The starting design is a nanobody modelled across the strands of a bacterial HigB family toxin, from a type II toxin-antitoxin system, and against the helical and loop segments near the toxin's C terminus. All structures and binding outcomes described here are computed, and none has been measured.

Target sequence: MRIISKKTLKDFYKNPKYIDSKSALESWHKEVLKQDWSNPNEIKEMYRSASIIGDEKVVFNISGNKYRLIVTVNYYAKIVFVKFIETHKQYDKIDIKDL

Starting nanobody: QVQLVESGGGVVQPGRSLRLSCAASGFTDFVYREGWYRQAPGKQRELVASIKSLSGSTTYADSVKGRFTISRDNSKNTMYLQMNSLKPEDTAVYYCARLSRRLGYNAPLYIYWGQGTQVTVSS

Predicted structure:
């Protein structure tokens, strides 16, 4: 797969607060470059903890359950678009009425 | 633009069941949580049930535990509320809501609300 972009991964783990994600994100990046995914099931076979959301969104668990990596996948063009990375518990406790 | 449309409300007798649907349409966001809220006349809007989009973990108001069930159909982008053993106290306008975020670094959170559907439980 092509990955757009590694810069988004680097910008995340350059923050000292998230430096422990570096090794896992770099390993994920290296591994995904080798893949030729045609459908979401092929991702789930390799990354069993990944969540498939609709036809295009994928959530990877990074450093166990500490980080979420949110991407979109174009299976025709063979491109993985990195959208954002967050901590697993970020926004878990936000009350809808309090926003 | 995301739109949330509730359906399945109506007038029913006590002890009966209803199933509410919340269909989402428009551009895609990353969804953290979805939920059902209700507002009775003269009362504040209250949480009825919520579901976390990734884990599927659910939360219920004490007044509906064991009677109501929230669920999702990801293929239809639709959330449901199964309401069993309905009581007159369940009479309210029911709203679906969605906590979501546009895809992108530092994108803000949004709350989307439906227009509401009336549920009336009376003999």

Residues are numbered sequentially along each chain. In the binder's CDR1, Phe30 rests on target Ile53, Val59, Ile70 and Phe84, while Tyr32 hydrogen-bonds to target Glu86. CDR2 contributes Leu54, CDR3 reaches from target Lys57 to the C terminus, and framework Tyr37 and Trp113 meet target Ile96. Each variant mutates the incumbent, the best binder so far, and is compared with it.

The first variant has threonine in place of Ser55, a CDR2 residue without steady target contact. Computed binding goes up, and the mutation is kept. Thr55 grazes target Arg68 and Tyr91, while binder Leu54 leaves target Ile53 and gains a backbone hydrogen bond to Tyr91. The branched side chain may help by settling the loop.

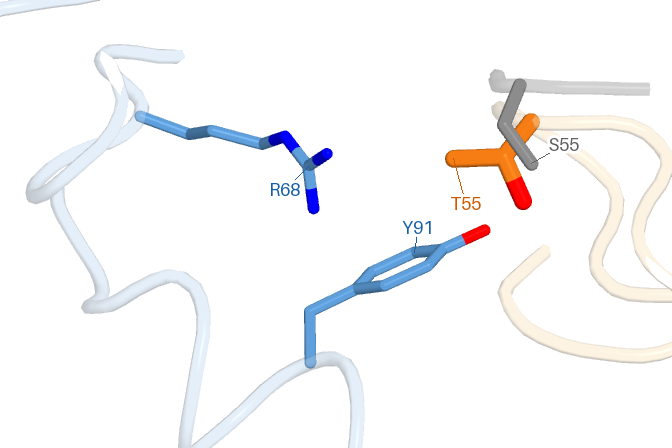
Threonine (orange) in place of Ser55 (gray), with target Arg68 and Tyr91 (blue). Each close-up shows one of several predicted models, with close polar atoms joined by dashes; a bond that most other predictions lack is treated as absent in the text.

Aspartate in place of Ser50, which brushes target Ile96, comes with isoleucine in place of Gly104, which skims target Lys83 and Phe84. Computed binding is essentially unchanged, and the incumbent stays. Asp50 lies near the like charge of target Asp95 and Ile104 only grazes Phe84, so gains in packing elsewhere may offset the costs.

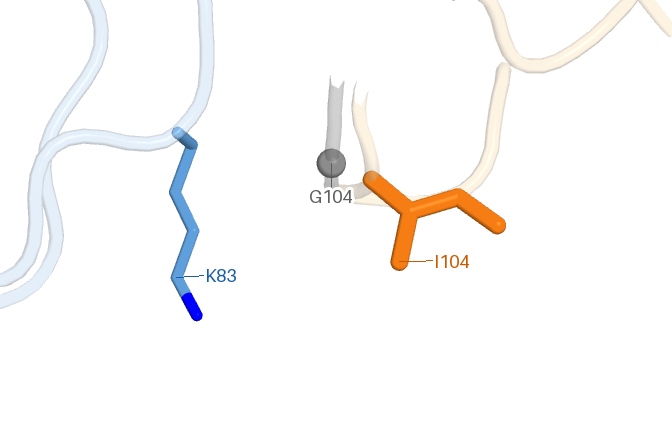
Isoleucine in place of Gly104, with target Lys83.

The next variant has arginine in place of Tyr32 and valine in place of binder Leu99. The tyrosine bonds to target Glu86 and lies against Tyr91 and Ile94; the leucine meets target Ile94 and Leu99. Computed binding drops sharply, with no reliable placement of the binder. Losing the ring, shortening the leucine, or both could be responsible.

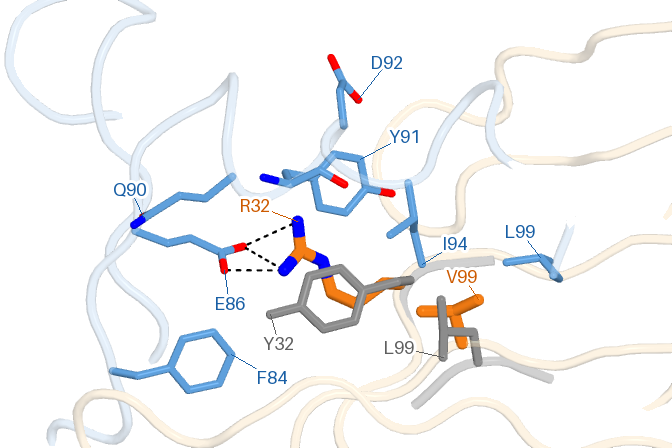
Arginine in place of Tyr32 and valine in place of Leu99, with target residues including Glu86, Tyr91, Ile94 and Leu99.

Tyrosine in place of Thr55, beside target Arg68 and Tyr91, is paired with serine in place of Arg101, which covers target Phe84 and forms a salt bridge with Glu86. The pair is predicted to impair binding greatly and yields no dependable structure. Crowding at position 55 and loss of the charge pair are both plausible causes.

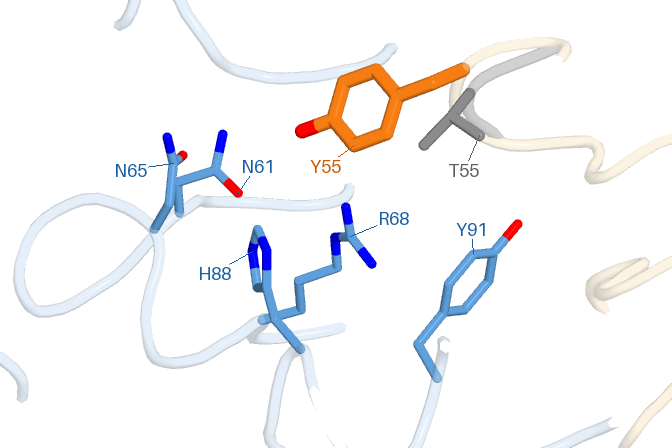
Tyrosine in place of Thr55, laid onto the incumbent's pose, with target Asn61, Asn65, Arg68, His88 and Tyr91.

In CDR3, tyrosine in place of Leu103 alters a side chain lying against target Lys57 and Lys83. Computed binding goes down, and the pose becomes uncertain. Leucine may fit the lysines' hydrocarbon stems better than a larger, rigid ring does.

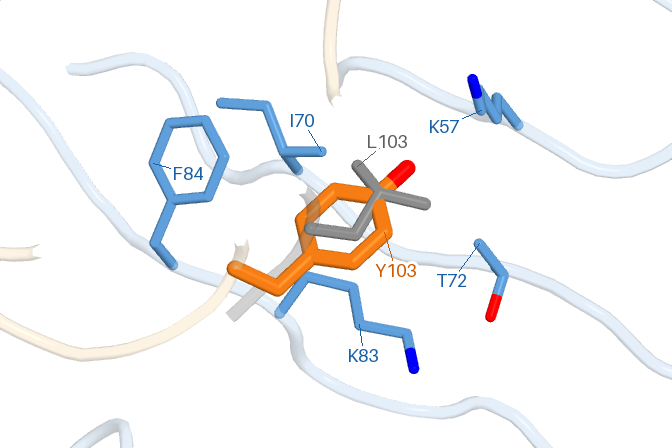
Tyrosine in place of Leu103, with target Lys57, Ile70, Thr72, Lys83 and Phe84.

Serine in place of Arg33 accompanies isoleucine in place of Leu54. The arginine bonds to the backbone of target Tyr91, Asp92 and Ile94, and the leucine contacts target Val59, Arg68 and Tyr91. This variant is predicted to improve binding and becomes the incumbent. Ile54 keeps the leucine's contacts, while Ser33 nestles against target Asp95 and Ile96 and bonds to the latter's backbone. Binder Lys52 trades a salt bridge with target Asp92 for bonds to the backbone of Tyr91 and Ile94. The smaller serine may let it assume the arginine's role, although neither mutation is tested alone.

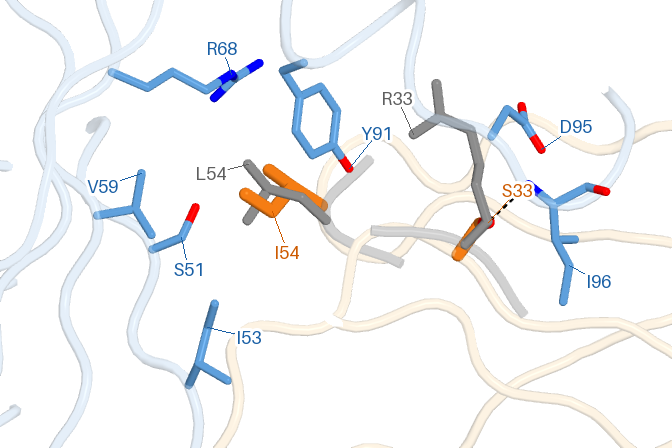
Isoleucine in place of Leu54 and serine in place of Arg33, with target residues including Val59, Arg68, Tyr91, Asp95 and Ile96.

Phenylalanine in place of Tyr32 removes the hydroxyl facing target Glu86, and asparagine in place of binder Leu99 changes a contact with target Ile94, Asp95, Ile96 and Leu99. Computed binding falls steeply, leaving no trustworthy pose. The lost hydrogen bond and a polar amide among nonpolar neighbours could each contribute.

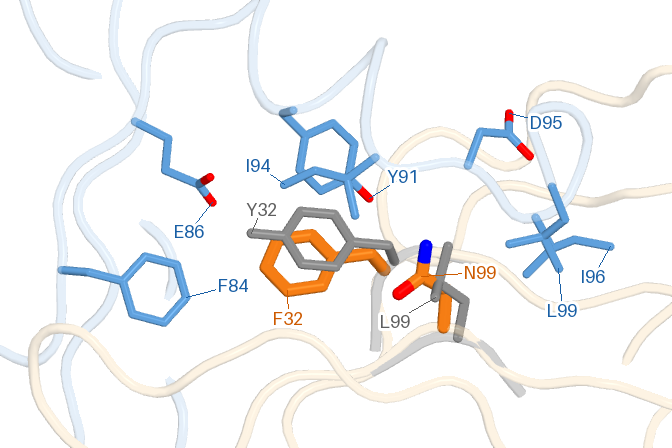
Phenylalanine in place of Tyr32 and asparagine in place of Leu99, with target residues including Glu86, Ile94, Ile96 and Leu99.

Valine in place of Phe30 shrinks the side chain touching target Ile53, Val59, Ile70, Phe84 and Tyr91. This alone is predicted to impair binding severely, and the binder cannot be placed with confidence. Valine is probably too short to span this hydrophobic patch.

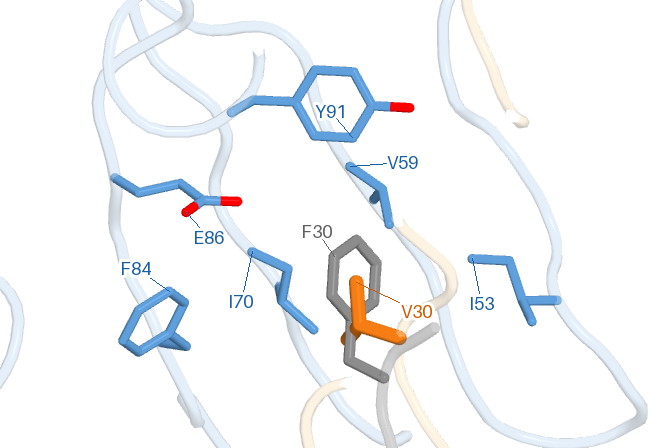
Valine in place of Phe30, with target Ile53, Val59, Ile70, Phe84, Glu86 and Tyr91.

Isoleucine in place of Phe27 removes a ring that only brushes target Lys57. Computed binding holds about level, and the incumbent is retained. Ile27 makes no lasting contact, suggesting that the ring adds little.

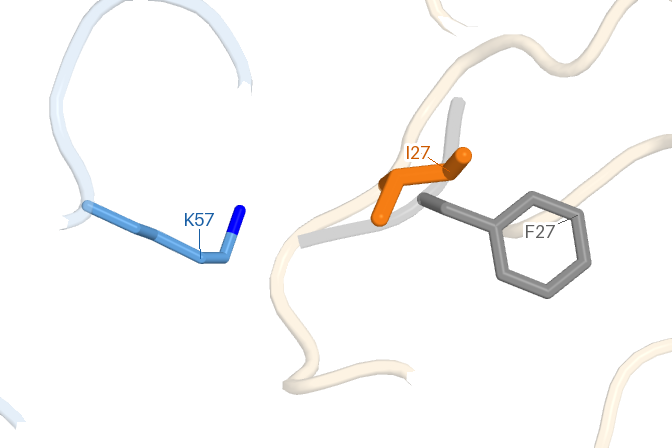
Isoleucine in place of Phe27, with target Lys57.

Proline in place of Ser33, which contacts target Asp95 and Ile96, is combined with glycine in place of Leu103, the partner of target Lys57 and Lys83. Computed binding goes far down, and no clear pose emerges. Proline cannot donate a hydrogen bond and glycine has no side chain to pack, so either may be at fault.

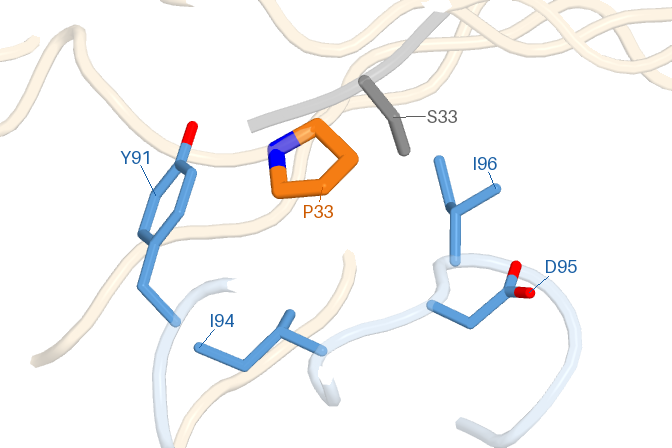
Proline in place of Ser33, with target Tyr91, Ile94, Asp95 and Ile96.

Tryptophan in place of Thr28 enlarges a residue in faint contact with target Lys57. A large fall in computed binding follows, without a credible pose. The original contact does not explain this, though the bulky indole might disturb CDR1.

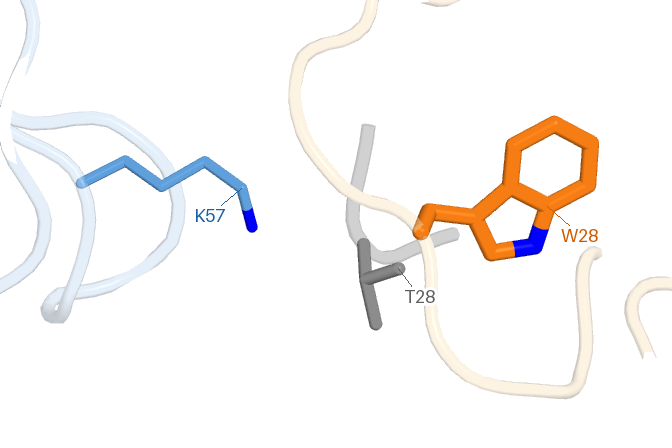
Tryptophan in place of Thr28, with target Lys57.

Lysine in place of Ser33 changes the residue bonded to the backbone of target Ile96. It is predicted to impair binding heavily, and the complex is poorly defined. Size and charge alone cannot account for this, since arginine is accommodated here in earlier designs. Lysine may reproduce neither serine's close fit nor arginine's spread of hydrogen bonds.

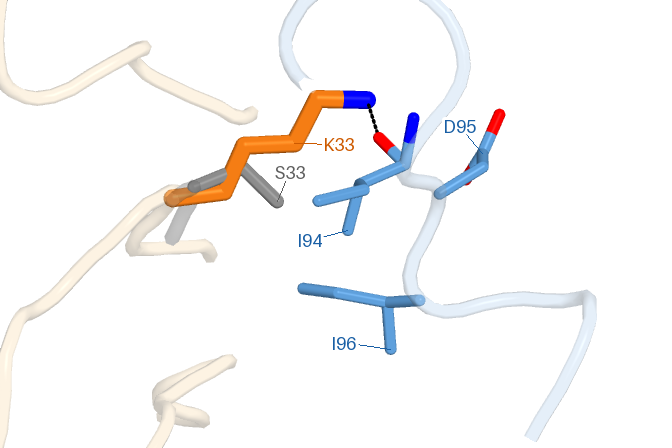
Lysine in place of Ser33, with target Ile94, Asp95 and Ile96.

Methionine in place of Phe30, on the hydrophobic patch, comes with leucine in place of Ile54, against target Val59, Arg68 and Tyr91. Computed binding goes down markedly. Met30 retains only target Ile70 and Tyr91, whereas Leu54 keeps its position's contacts and adds target Ile53. The missing ring is the likelier cause, consistent with the valine variant.

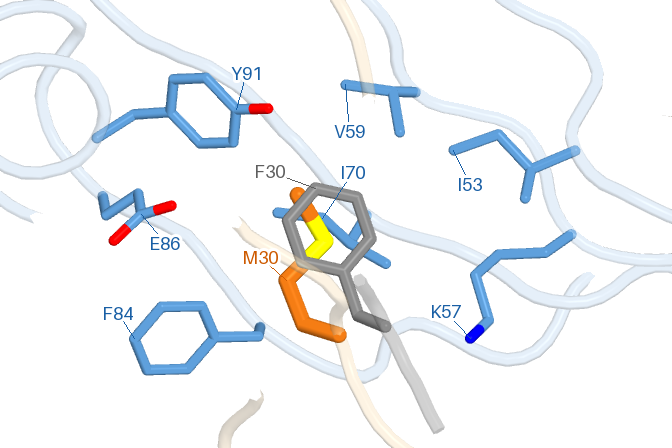
Methionine in place of Phe30, with target residues including Ile53, Val59, Ile70, Phe84 and Tyr91.

Another variant has glutamate in place of Tyr32, the partner of target Glu86, and tyrosine in place of Leu103, beside target Lys57 and Lys83. Computed binding drops a long way, and the pose is unresolved. Tyr103 is already unfavourable alone, and Glu32 may add repulsion from Glu86.

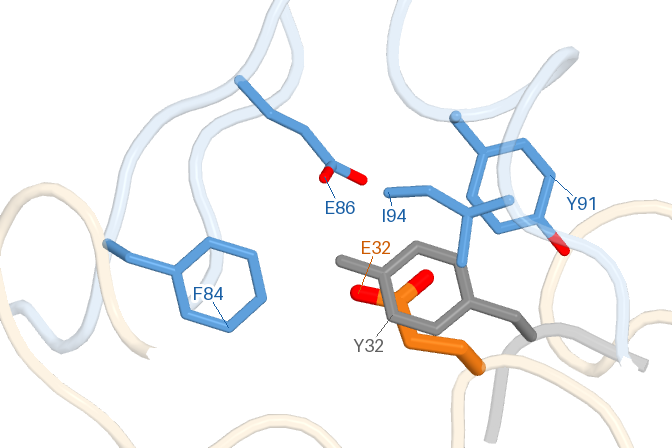
Glutamate in place of Tyr32, with target Phe84, Glu86, Tyr91 and Ile94.

Isoleucine in place of Ser50 and aspartate in place of Gly104 alter light contacts with target Asp95 to Lys97 and with target Lys83 and Phe84, respectively. Together they are predicted to impair binding. Ile50 leans on Lys97, and Asp104 finds no steady partner. Binder Ser33 loses its packing despite a new bond to Asp95, and binder Tyr37 loses its bond to the Ile96 backbone, perhaps because the added bulk displaces this target segment.

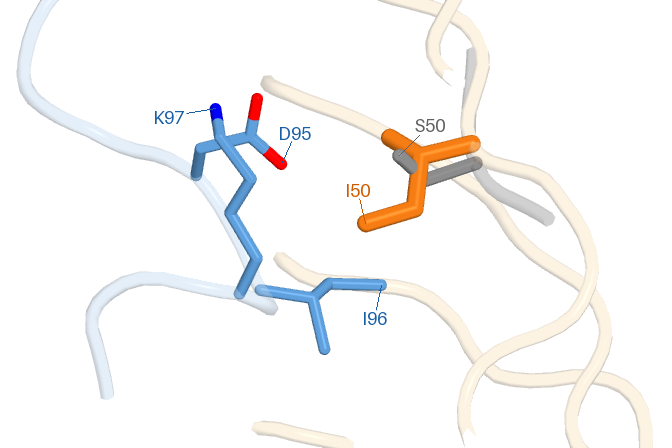
Isoleucine in place of Ser50, with target Asp95, Ile96 and Lys97.

Aspartate in place of Phe27, near target Lys57, is joined by leucine in place of Ile54, which touches target Val59, Arg68 and Tyr91. Computed binding rises, and both mutations are carried forward. Asp27 forms a salt bridge and a backbone hydrogen bond with Lys57, and Leu54 reaches target Ile53. Charge pairing plausibly offers what phenylalanine and isoleucine at position 27 cannot, but the two mutations' effects are not separated.

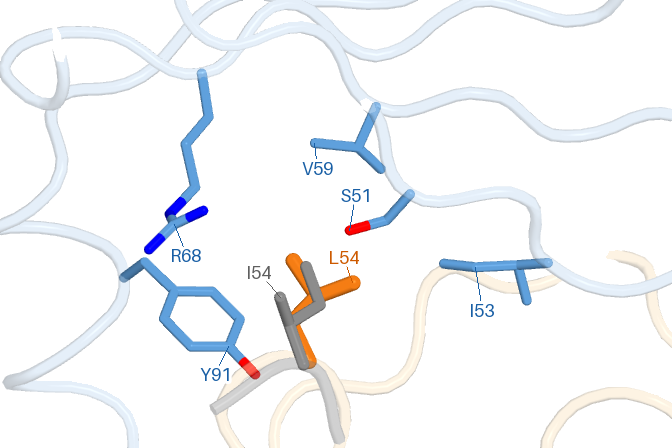
Leucine in place of Ile54, with target Ser51, Ile53, Val59, Arg68 and Tyr91.

Glycine in place of Arg102 removes a CDR3 side chain with no persistent target contact. The mutation is predicted to improve binding and is kept. Gly102 also stays clear of the target, but neighbouring Arg101 regains its packing against target Phe84. The effect is probably indirect, perhaps through greater backbone freedom.

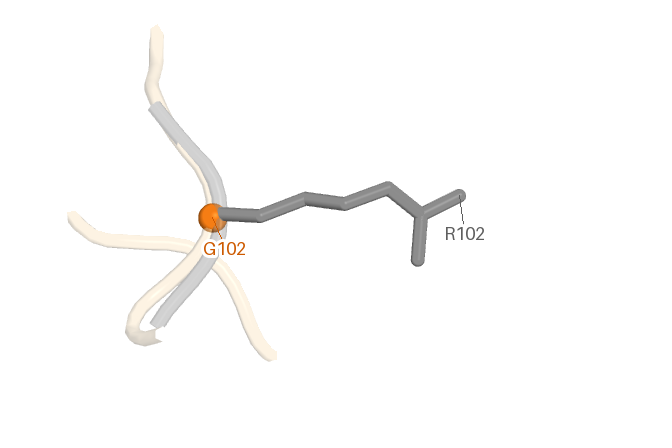
Glycine in place of Arg102, with no target residue near enough to be drawn.

This last incumbent is the best design overall, with computed binding far above that of the start and a moderately confident interface. It differs from the start by Asp27, Ser33, Thr55 and Gly102.

Final nanobody: QVQLVESGGGVVQPGRSLRLSCAASGDTDFVYSEGWYRQAPGKQRELVASIKSLTGSTTYADSVKGRFTISRDNSKNTMYLQMNSLKPEDTAVYYCARLSRGLGYNAPLYIYWGQGTQVTVSS

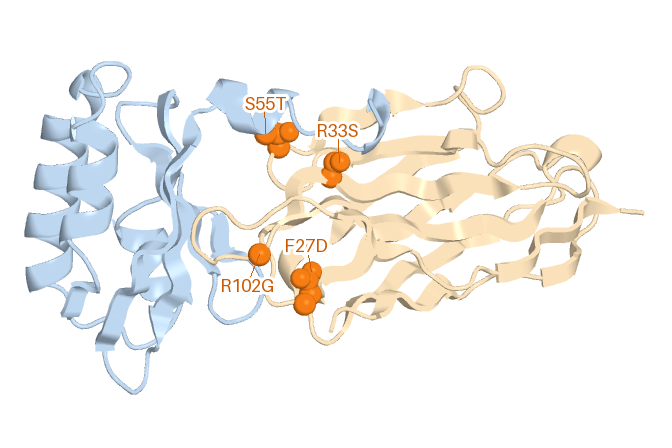
The final complex, with the target pale blue, the binder pale orange and side chains that differ from the start as orange spheres.

The predictions favour a binder that covers the target's hydrophobic strand surface with an aromatic Phe30 and an aliphatic residue at 54, and offers Tyr32 to target Glu86 and Tyr91. They favour leucine at binder position 99 against the target's C-terminal segment and at 103 against target Lys57 and Lys83, with Arg101 over target Phe84. Binder Ser33, Tyr37 and Lys52 supply hydrogen bonds to the target's backbone, while Thr55 and Gly102 appear to help indirectly. Aspartate at 27 has weaker support, since it arrives with another mutation and its salt bridge is not among the final model's main contacts. The predictions disfavour giving up the ring at binder position 30, and introducing tryptophan at 28, lysine at 33 or tyrosine at 103. Replacing binder Tyr32, Leu99 or Arg101 also looks costly, though that evidence comes only from paired mutations.